# Mutating a nanobody against a VapC family toxin

The target is a type II toxin-antitoxin system VapC family toxin from Methanomicrobiales.

Target sequence: MVVLDTSFLIDLIKKDKRAMVKLLALEEDNEMICTTIVNVLELFKGAYRSSQTDKNKRLVEEIISSLILLQIEPGVLDTFGKLSSELLTYGNRIGDFDELIAAICISNNQSIVTRDSHFTRLPGLDVQSY

Starting nanobody, numbered sequentially along the chain: QVQLQESGGGLVQAGGSLRLSCAASGSTFSIRGMGWYRQAPGKEREFVATIILNSLILYADSVKGRFTISRDNAKNTVYLQMNSLKPEDTAVYYCAVKLKYRRGSPVRERYWGQGTQVTVSS

A model of the two together, with the target as the first chain:
């Protein structure tokens, strides 16, 4: 199972060739493809900031209807707290949303597909670039 | 279970056109993606065109601009319109589908049709 990050989902909406080729490769490997509720929140925030809110919301809903949507389960609580505290201690914070996304991935033992190099610095998280 | 039936293959002269159809039956409400692959003699099966996540369309570079994939959701049928056909397009064309996941479900399989022969003469 693999988690699609916000940057990857945006690139799919834009029909970016690298993102589309990566998605095909994941489908060919028979990976279960998911995203998190936090990623969806980021996409909705972006849609409401755009000049075409209703269009962009429909695009997001269409894409995520075919994905498994990971929630914030109780198992995320300690993982998020430990990760966020450790990153703060070493001056390596990547932001609350990205740290929460990472905690969800770590708690589910899943890799993440992203353009954001921030995630490569996190212990216990496998990162796939594209 | 999903059953796939391809049709529309045949012999055509270079520069000609064919339209392939793939009708899906069985548990079709669970389909999340449909596509076309092809296999020439002595070669590996290769990607041609697909509709991924029910809405995203991708083409192999070798067919882009000449082939068009479309879907009729009411009939659970995917089509491949092939224009400006070349001898290099000669292959068995396979329809493939992916099913929706459910948490706790072991389903990861892609379902394949039996294939339809396309032959493009020079």
């Amino acid at each position: 199972m693999v988690v699609l990050d916000t940057s990857f989902l945006i690139d799919l909406i834009k029909k970016d060739k690298r993102a589309m080729v990566k998605l095909l490769a994941l489908e060919e490997d028979n990976e279960m493809i998911c995203t998190t509720i936090v990623n969806v929140l980021e996409l909705f925030k972006g849609a409401y900031r755009s000049s075409q809110t209703d269009k962009n919301k429909r695009l997001v809903e269409e894409i995520i209807s075919s994905l498994i949507l990971l929630q914030i389960e109780p198992g995320v609580l300690d993982t998020f707290g430990k990760l966020s505290s450790e990153l703060l201690t070493y001056g390596n914070r990547i932001g609350d949303f990205d740290e929460l996304i990472a905690a969800i991935c770590i708690s589910n033992n899943q890799s993440i597909v992203t353009r954001d190099s921030h995630f490569t610095r996190l212990p216990g998280l496998d990162v796939q670039s594209y | 279970q999903v059953q796939l039936q391809e049709s529309g293959g045949g012999l055509v002269q270079a520069g000609g056109s064919l339209r392939l159809s793939c009708a899906a039956s069985g548990s079709t409400f669970s389909i999340r993606g449909m596509g076309w692959y092809r296999q020439a003699p002595g070669k590996e099966r290769e990607f041609v065109a697909t509709i991924i996540l029910n809405s995203l369309i991708l083409y192999a570079d070798s067919v882009k601009g000449r082939f068009t994939i479309s879907r009729d959701n009411a009939k659970n049928t995917v089509y491949l319109q092939m224009n400006s056909l070349k001898p290099e397009d000669t292959a068995v064309y396979y329809c493939a589908v992916k099913l929706k996941y459910r948490r706790g479900s072991p389903v990861r399989e892609r379902y394949w049709g039996q294939g339809t022969q396309v032959t493009v003469s020079s």

All structures and binding effects here are model predictions, so experiments might show something different.

## N54Y and Y101V

The binder's N54, in CDR2, grazes target S66. Its Y101, in CDR3, lies against target M32, I33 and I68 and hydrogen-bonds to the E31 backbone. The predicted verdict on N54Y with Y101V is essentially unchanged binding, so the parent sequence stays.

Y54 rests on target S66, while V101 keeps only M32. Either the ring at 101 is dispensable here, or gains elsewhere offset its loss.

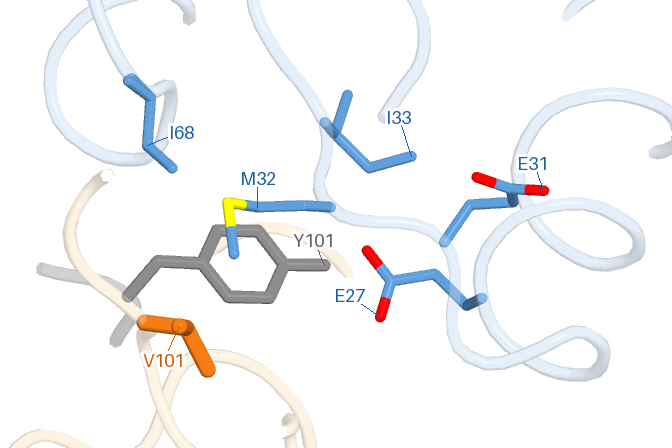
Y101V near target E31, M32, I33 and I68, with the old side chain gray, the new one orange and target residues blue. Each close-up shows one of several predicted models, with close polar atoms joined by dashes; the text counts only contacts that most of the models share.

## I52N

In CDR2, I52 sits against L23, L24 and E27 on a target helix. Probably, I52N leaves the binder holding the target far less tightly, and it is dropped.

No reliable bound arrangement emerges. Asparagine is similar in size, so the likely problem is burying a polar amide against leucines, which cannot replace its hydrogen bonds to water.

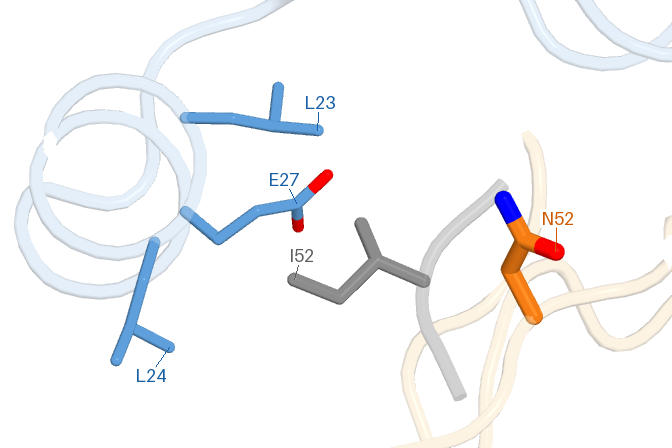
I52N overlaid on the parent's pose, with target L23, L24 and E27.

## K100R and S105Q

In CDR3, K100 has no lasting target contact and S105 just brushes target M32. Given K100R and S105Q, the variant is expected to roughly equal the parent sequence in binding, and neither is kept.

R100 only skims target S65, Q105 finds no steady partner, and binder K98 loses its salt bridge to target E27. The longer polar side chains seem to add little.

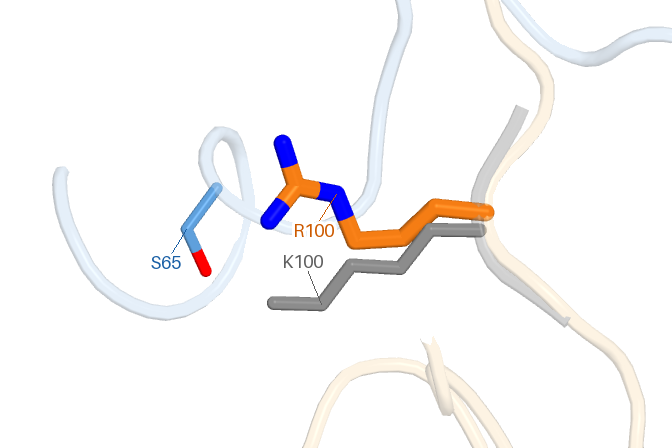
K100R beside target S65.

## L53K

CDR2's L53 nestles against target L23, S66 and L67. The computed verdict on L53K is sharply reduced binding, so leucine stays.

The variant cannot be placed confidently on the target. Lysine's charge is probably costly to bury between the two target leucines.

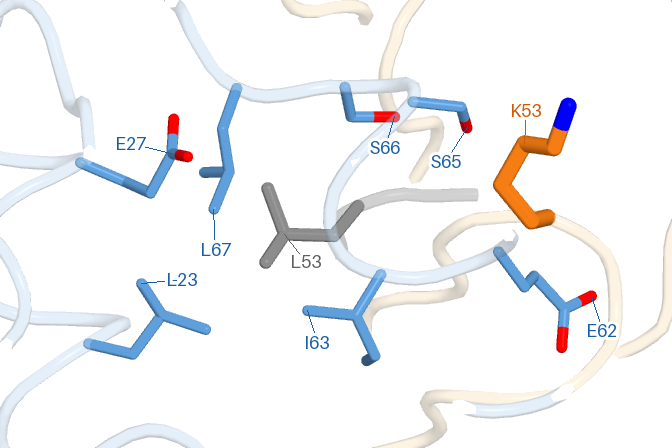
L53K overlaid on the parent's pose, with target L23, I63, S66 and L67.

## R108F

R108 in CDR3 makes only glancing contact with target N30. Probably, R108F leaves the binder attached about as tightly, and the parent sequence stands.

F108 leans on target M32, but binder Y101 loses target E31 and I33, and binder K98 loses its hydrogen bond to target N30. This looks like an even trade.

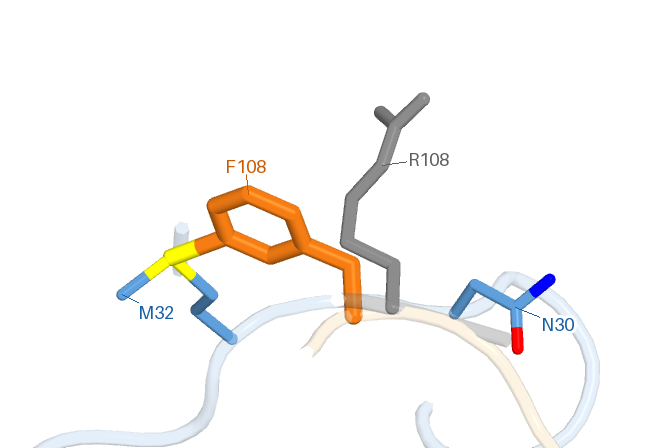
R108F with target N30 and M32.

## R103I and R108G

These CDR3 arginines are peripheral: R103 grazes target L70 and N108, and binder R108 grazes target N30. Given R103I and R108G, the variant is expected to bind about as well as the parent sequence, which is retained.

I103 has no stable contact and G108 still brushes target N30, suggesting that neither arginine contributes much at this stage.

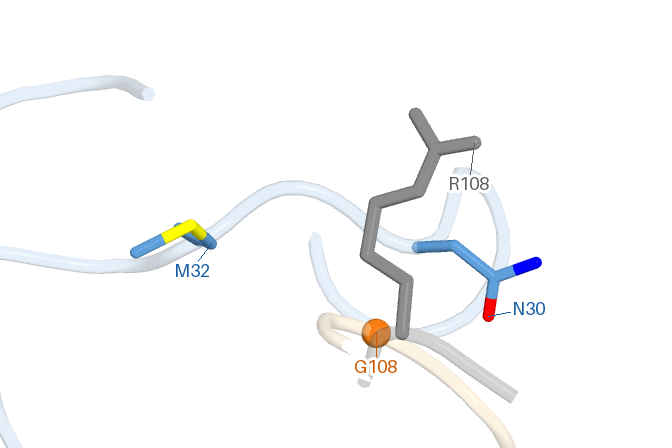
R108G with target N30 and M32.

## L53F and Y101V

Binder L53 contacts target L23, S66 and L67, while binder Y101 covers target M32, I33 and I68. The modelled verdict on L53F with Y101V is little change in binding, and neither carries forward.

F53 keeps leucine's partners and adds target I63, while V101 again holds only M32. Position 53 apparently has room for a larger hydrophobic side chain.

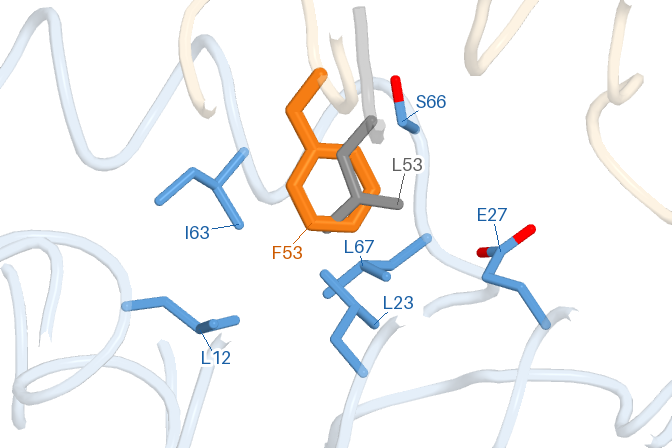
L53F among target L23, I63, S66 and L67.

## L58D and R108S

L58 in CDR2 rests on target M20 and L24, and binder R108 scarcely reaches target N30. Probably, L58D with R108S leaves binding much weaker, so both are discarded.

No convincing complex is predicted. Since position 108 tolerates phenylalanine and glycine, the likelier cause is aspartate's charge against a hydrophobic helix face.

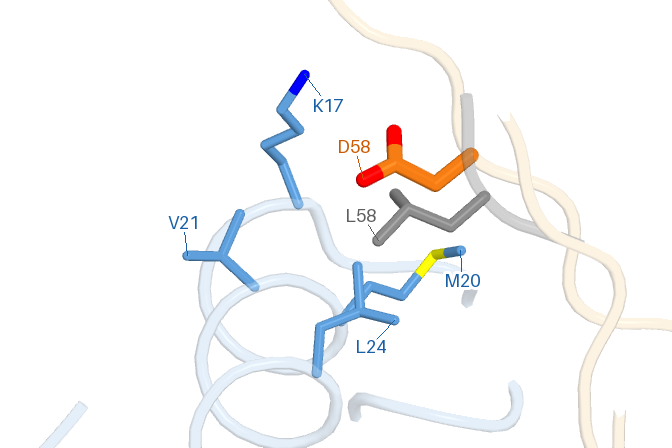
L58D with target K17, M20, V21 and L24.

## I52Q and Y101S

Binder I52 meets target L23, L24 and E27, and binder Y101 meets the patch around target M32. Given I52Q and Y101S, the variant is expected to fall far short of the parent sequence in binding, and it is set aside.

Its placement on the target is uncertain. Glutamine may repeat the problem of asparagine at 52, although losing the tyrosine could contribute.

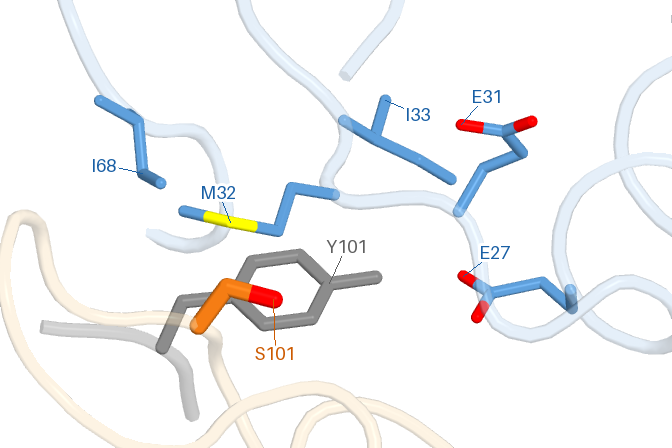
Y101S with target E31, M32, I33 and I68.

## L53R and L58V

Binder L53 touches target L23, S66 and L67, and binder L58 touches target M20 and L24. The predicted verdict on L53R with L58V is greatly reduced binding, so both leucines remain.

There is no dependable structure to inspect. L53K points to the positive charge as a cause, but the shorter valine at 58 is not tested separately.

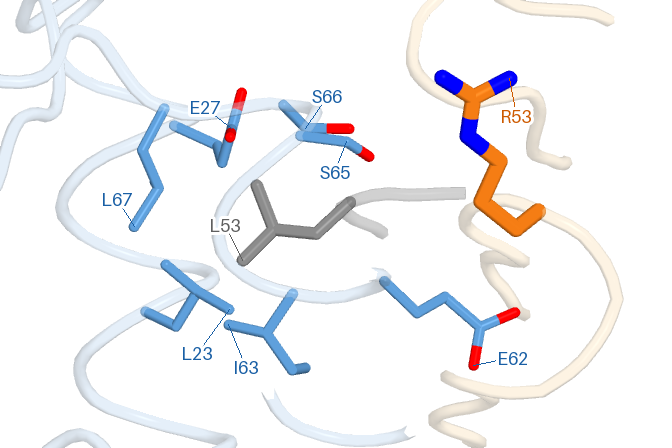
L53R overlaid on the parent's pose, with target L23, I63, S66 and L67.

## S105A

The binder's S105 lightly touches target M32. Probably, S105A leaves binding about as tight as before, and it is not adopted.

A105 makes no persistent target contact, and the serine hydroxyl appears unimportant.

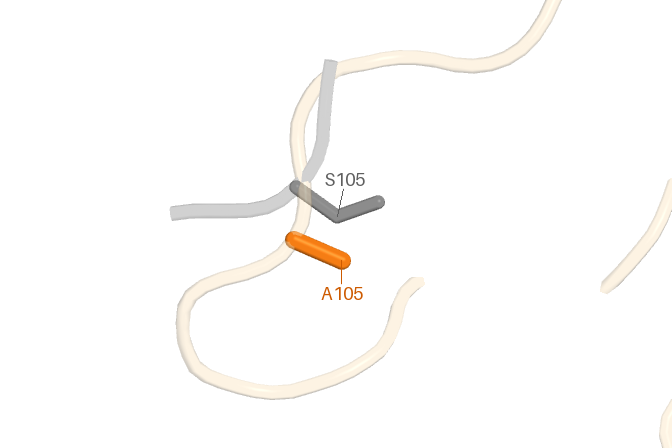
S105A, with no target residue close enough to show.

## P106L and R110E

In CDR3, P106 has no steady partner, while R110 lies against target E28 and forms a salt bridge with it. Given P106L and R110E, the variant is expected to surpass the parent sequence in binding, and it becomes the new parent.

L106 brushes target M1 and M32, and E110 gives up the salt bridge, merely grazing target N30. Binder K100 now hydrogen-bonds to target S65 and binder Y101 reaches target L67, though binder K98 loses hydrogen bonds. Removing proline may let the loop settle differently, but the two mutations' effects cannot be separated.

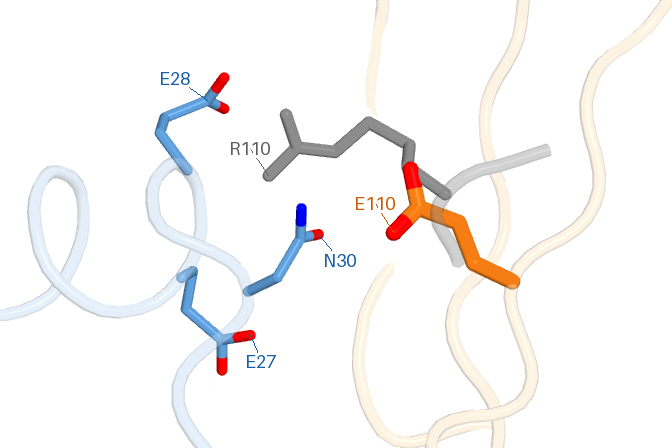
R110E with target E27, E28 and N30.

## L56I and K100R

In the new parent, CDR2's L56 contacts target L12, and binder K100 holds target S65. The computed verdict on L56I with K100R is much weaker binding, so neither is kept.

I56 touches target L12 and I63, R100 bonds to the target S65 backbone, and binder Y101 loses target L67. These contacts do not explain so large a drop. Isoleucine's branching may fit poorly, or K100R, tolerated earlier, may matter now that the lysine is engaged.

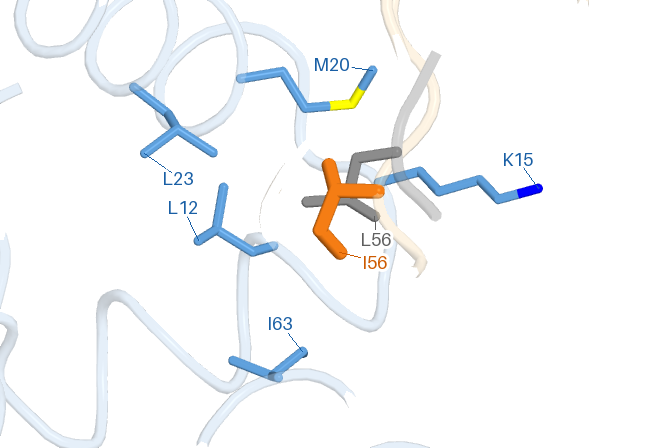
L56I with target L12, M20 and I63.

## S55F and R108N

S55 in CDR2 sits against target E62. Binder R108, in this parent, has a salt bridge to target E27, hydrogen bonds to the E27 backbone and N30, and contact with M32. Probably, S55F with R108N leaves the binder gripping more tightly, and both join the parent sequence.

F55 rests on target I63, while N108 hydrogen-bonds to target N30 and the backbone of N30 and E31. Added hydrophobic burial and a short amide suited to that loop could each help, even though binder L53 loses target S66 and L67.

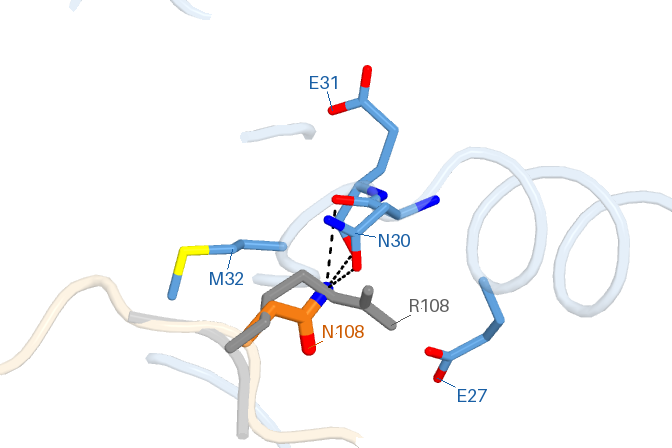
R108N with target E27, N30, E31 and M32.

## G33N and E110R

Neither G33 in CDR1 nor E110 in CDR3 now has a consistent target contact. Given G33N and E110R, the variant is expected to bind better than the parent sequence, and both carry forward.

N33 hydrogen-bonds to target E27. The restored R110 bonds to that residue's backbone and regains the salt bridge to target E28. Both plausibly suit this acidic helix end, which hints that the earlier gain came despite R110E, although no variant isolates it.

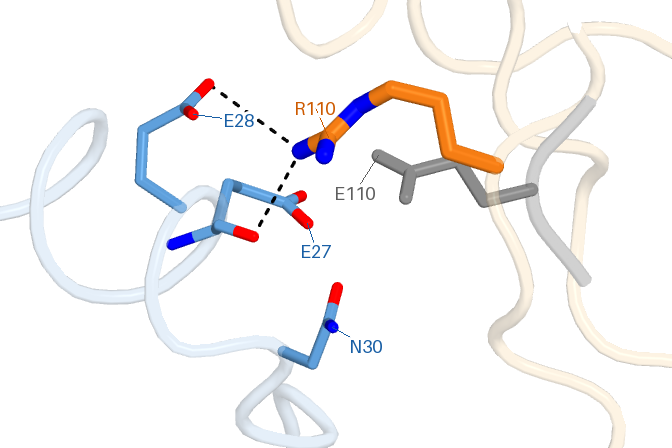
E110R with target E27, E28 and N30.

## L56Q and Y101R

Binder L56 lies on target L12 and M20. Binder Y101 spans target M32, S66, L67 and I68 and bonds to the I33 backbone. The predicted verdict on L56Q with Y101R is a large loss of binding, and the parent sequence stays.

Q56 still touches target L12, bonding to its backbone, and reaches L23, but R101 has no steady contact. Binder R32 also loses its salt bridge to target E27. Either mutation could hurt by putting a polar group on a largely hydrophobic surface.

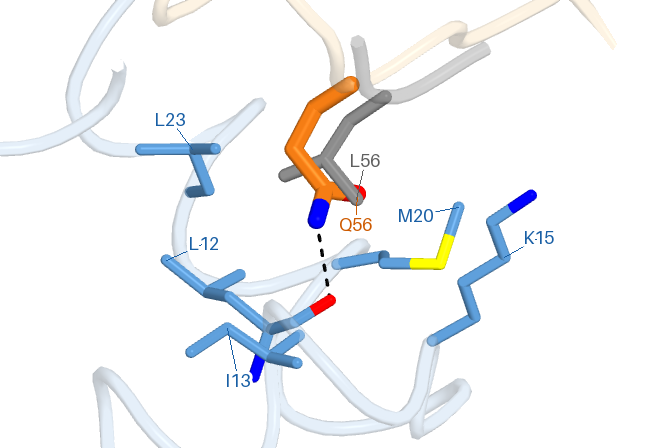
L56Q with target L12, M20 and L23.

## I52L

Binder I52 currently contacts target L23 and L24. Probably, I52L leaves the binder holding the target more tightly, and it enters the parent sequence.

L52 has the same partners, so the contacts alone do not explain the gain. Leucine preserves the hydrophobic character that the amides lack, and its branching may fit the helix better.

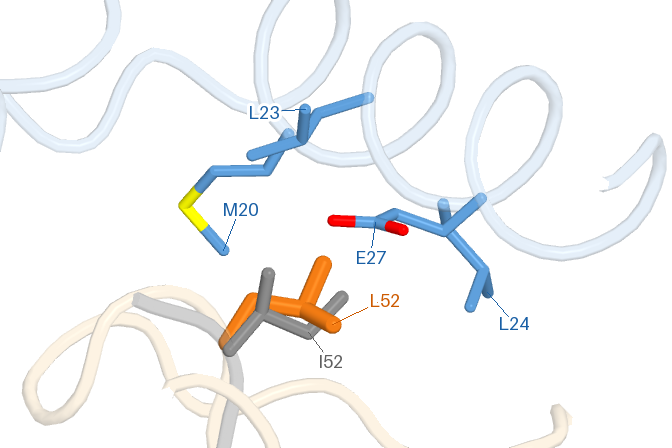
I52L with target M20, L23, L24 and E27.

## I57H

I57 in CDR2 only skims target M20. Given I57H, the variant is expected to roughly match the parent sequence in binding, so isoleucine stays.

H57 skims the same methionine, suggesting a peripheral position despite its closely engaged neighbors.

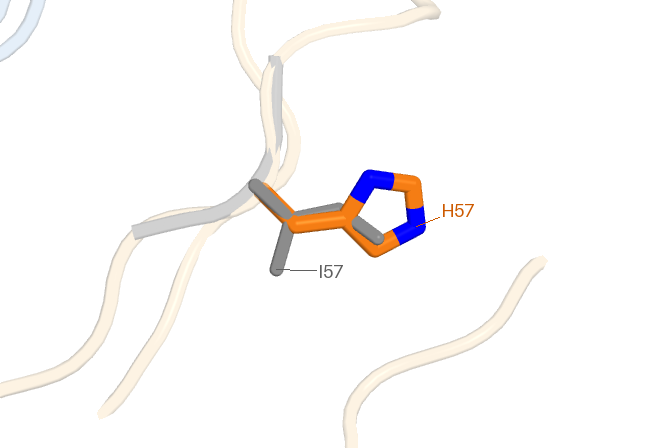
I57H, with no target residue close enough to show.

## The resulting design

The best design overall carries G33N, I52L, S55F, P106L and R108N, with position 110 back to arginine. Its interface is modelled with confidence, and it is predicted to bind far better than the start.

Final sequence: QVQLQESGGGLVQAGGSLRLSCAASGSTFSIRNMGWYRQAPGKEREFVATILLNFLILYADSVKGRFTISRDNAKNTVYLQMNSLKPEDTAVYYCAVKLKYRRGSLVNERYWGQGTQVTVSS

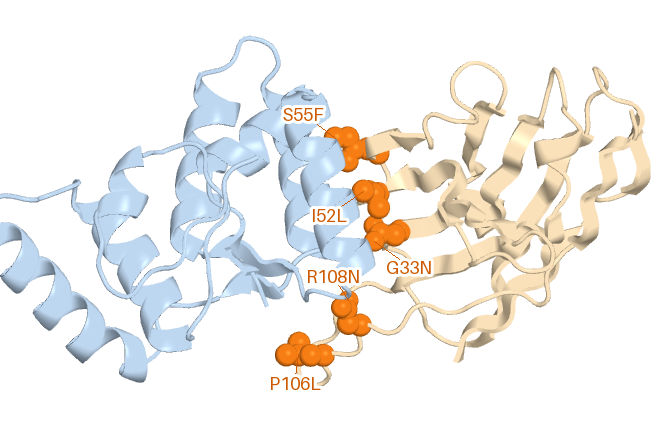
The final complex, with the target pale blue, the binder pale orange and side chains that differ from the start as orange spheres.

## What this target wants from a binder

The predictions favor a hydrophobic CDR2 against the target's helices. Binder L52, L53, L56 and L58, helped by framework F47, cover target L12, M20, V21, L23 and L24, while binder F55 extends to target I13, L59 and I63. Leucine at 52 is the only gain isolated by a single mutation.

Around that core, they favor hydrogen-bond donors and positive charges facing target E27 and E28, supplied by binder R32, N33, Y37, K98 and R110. In CDR3, the preferred combination sets Y101 and L106 on target M32 and I68, with binder N108 bonding to the target loop backbone and binder K100 engaging target E62 and S65.

The clearest things to avoid are polar amides at binder position 52 and positive charges at 53. Paired mutations also argue against aspartate at 58 and for caution in replacing L56 or putting serine or arginine at 101. The substitutions tried at 57, 103 and 105 make little predicted difference.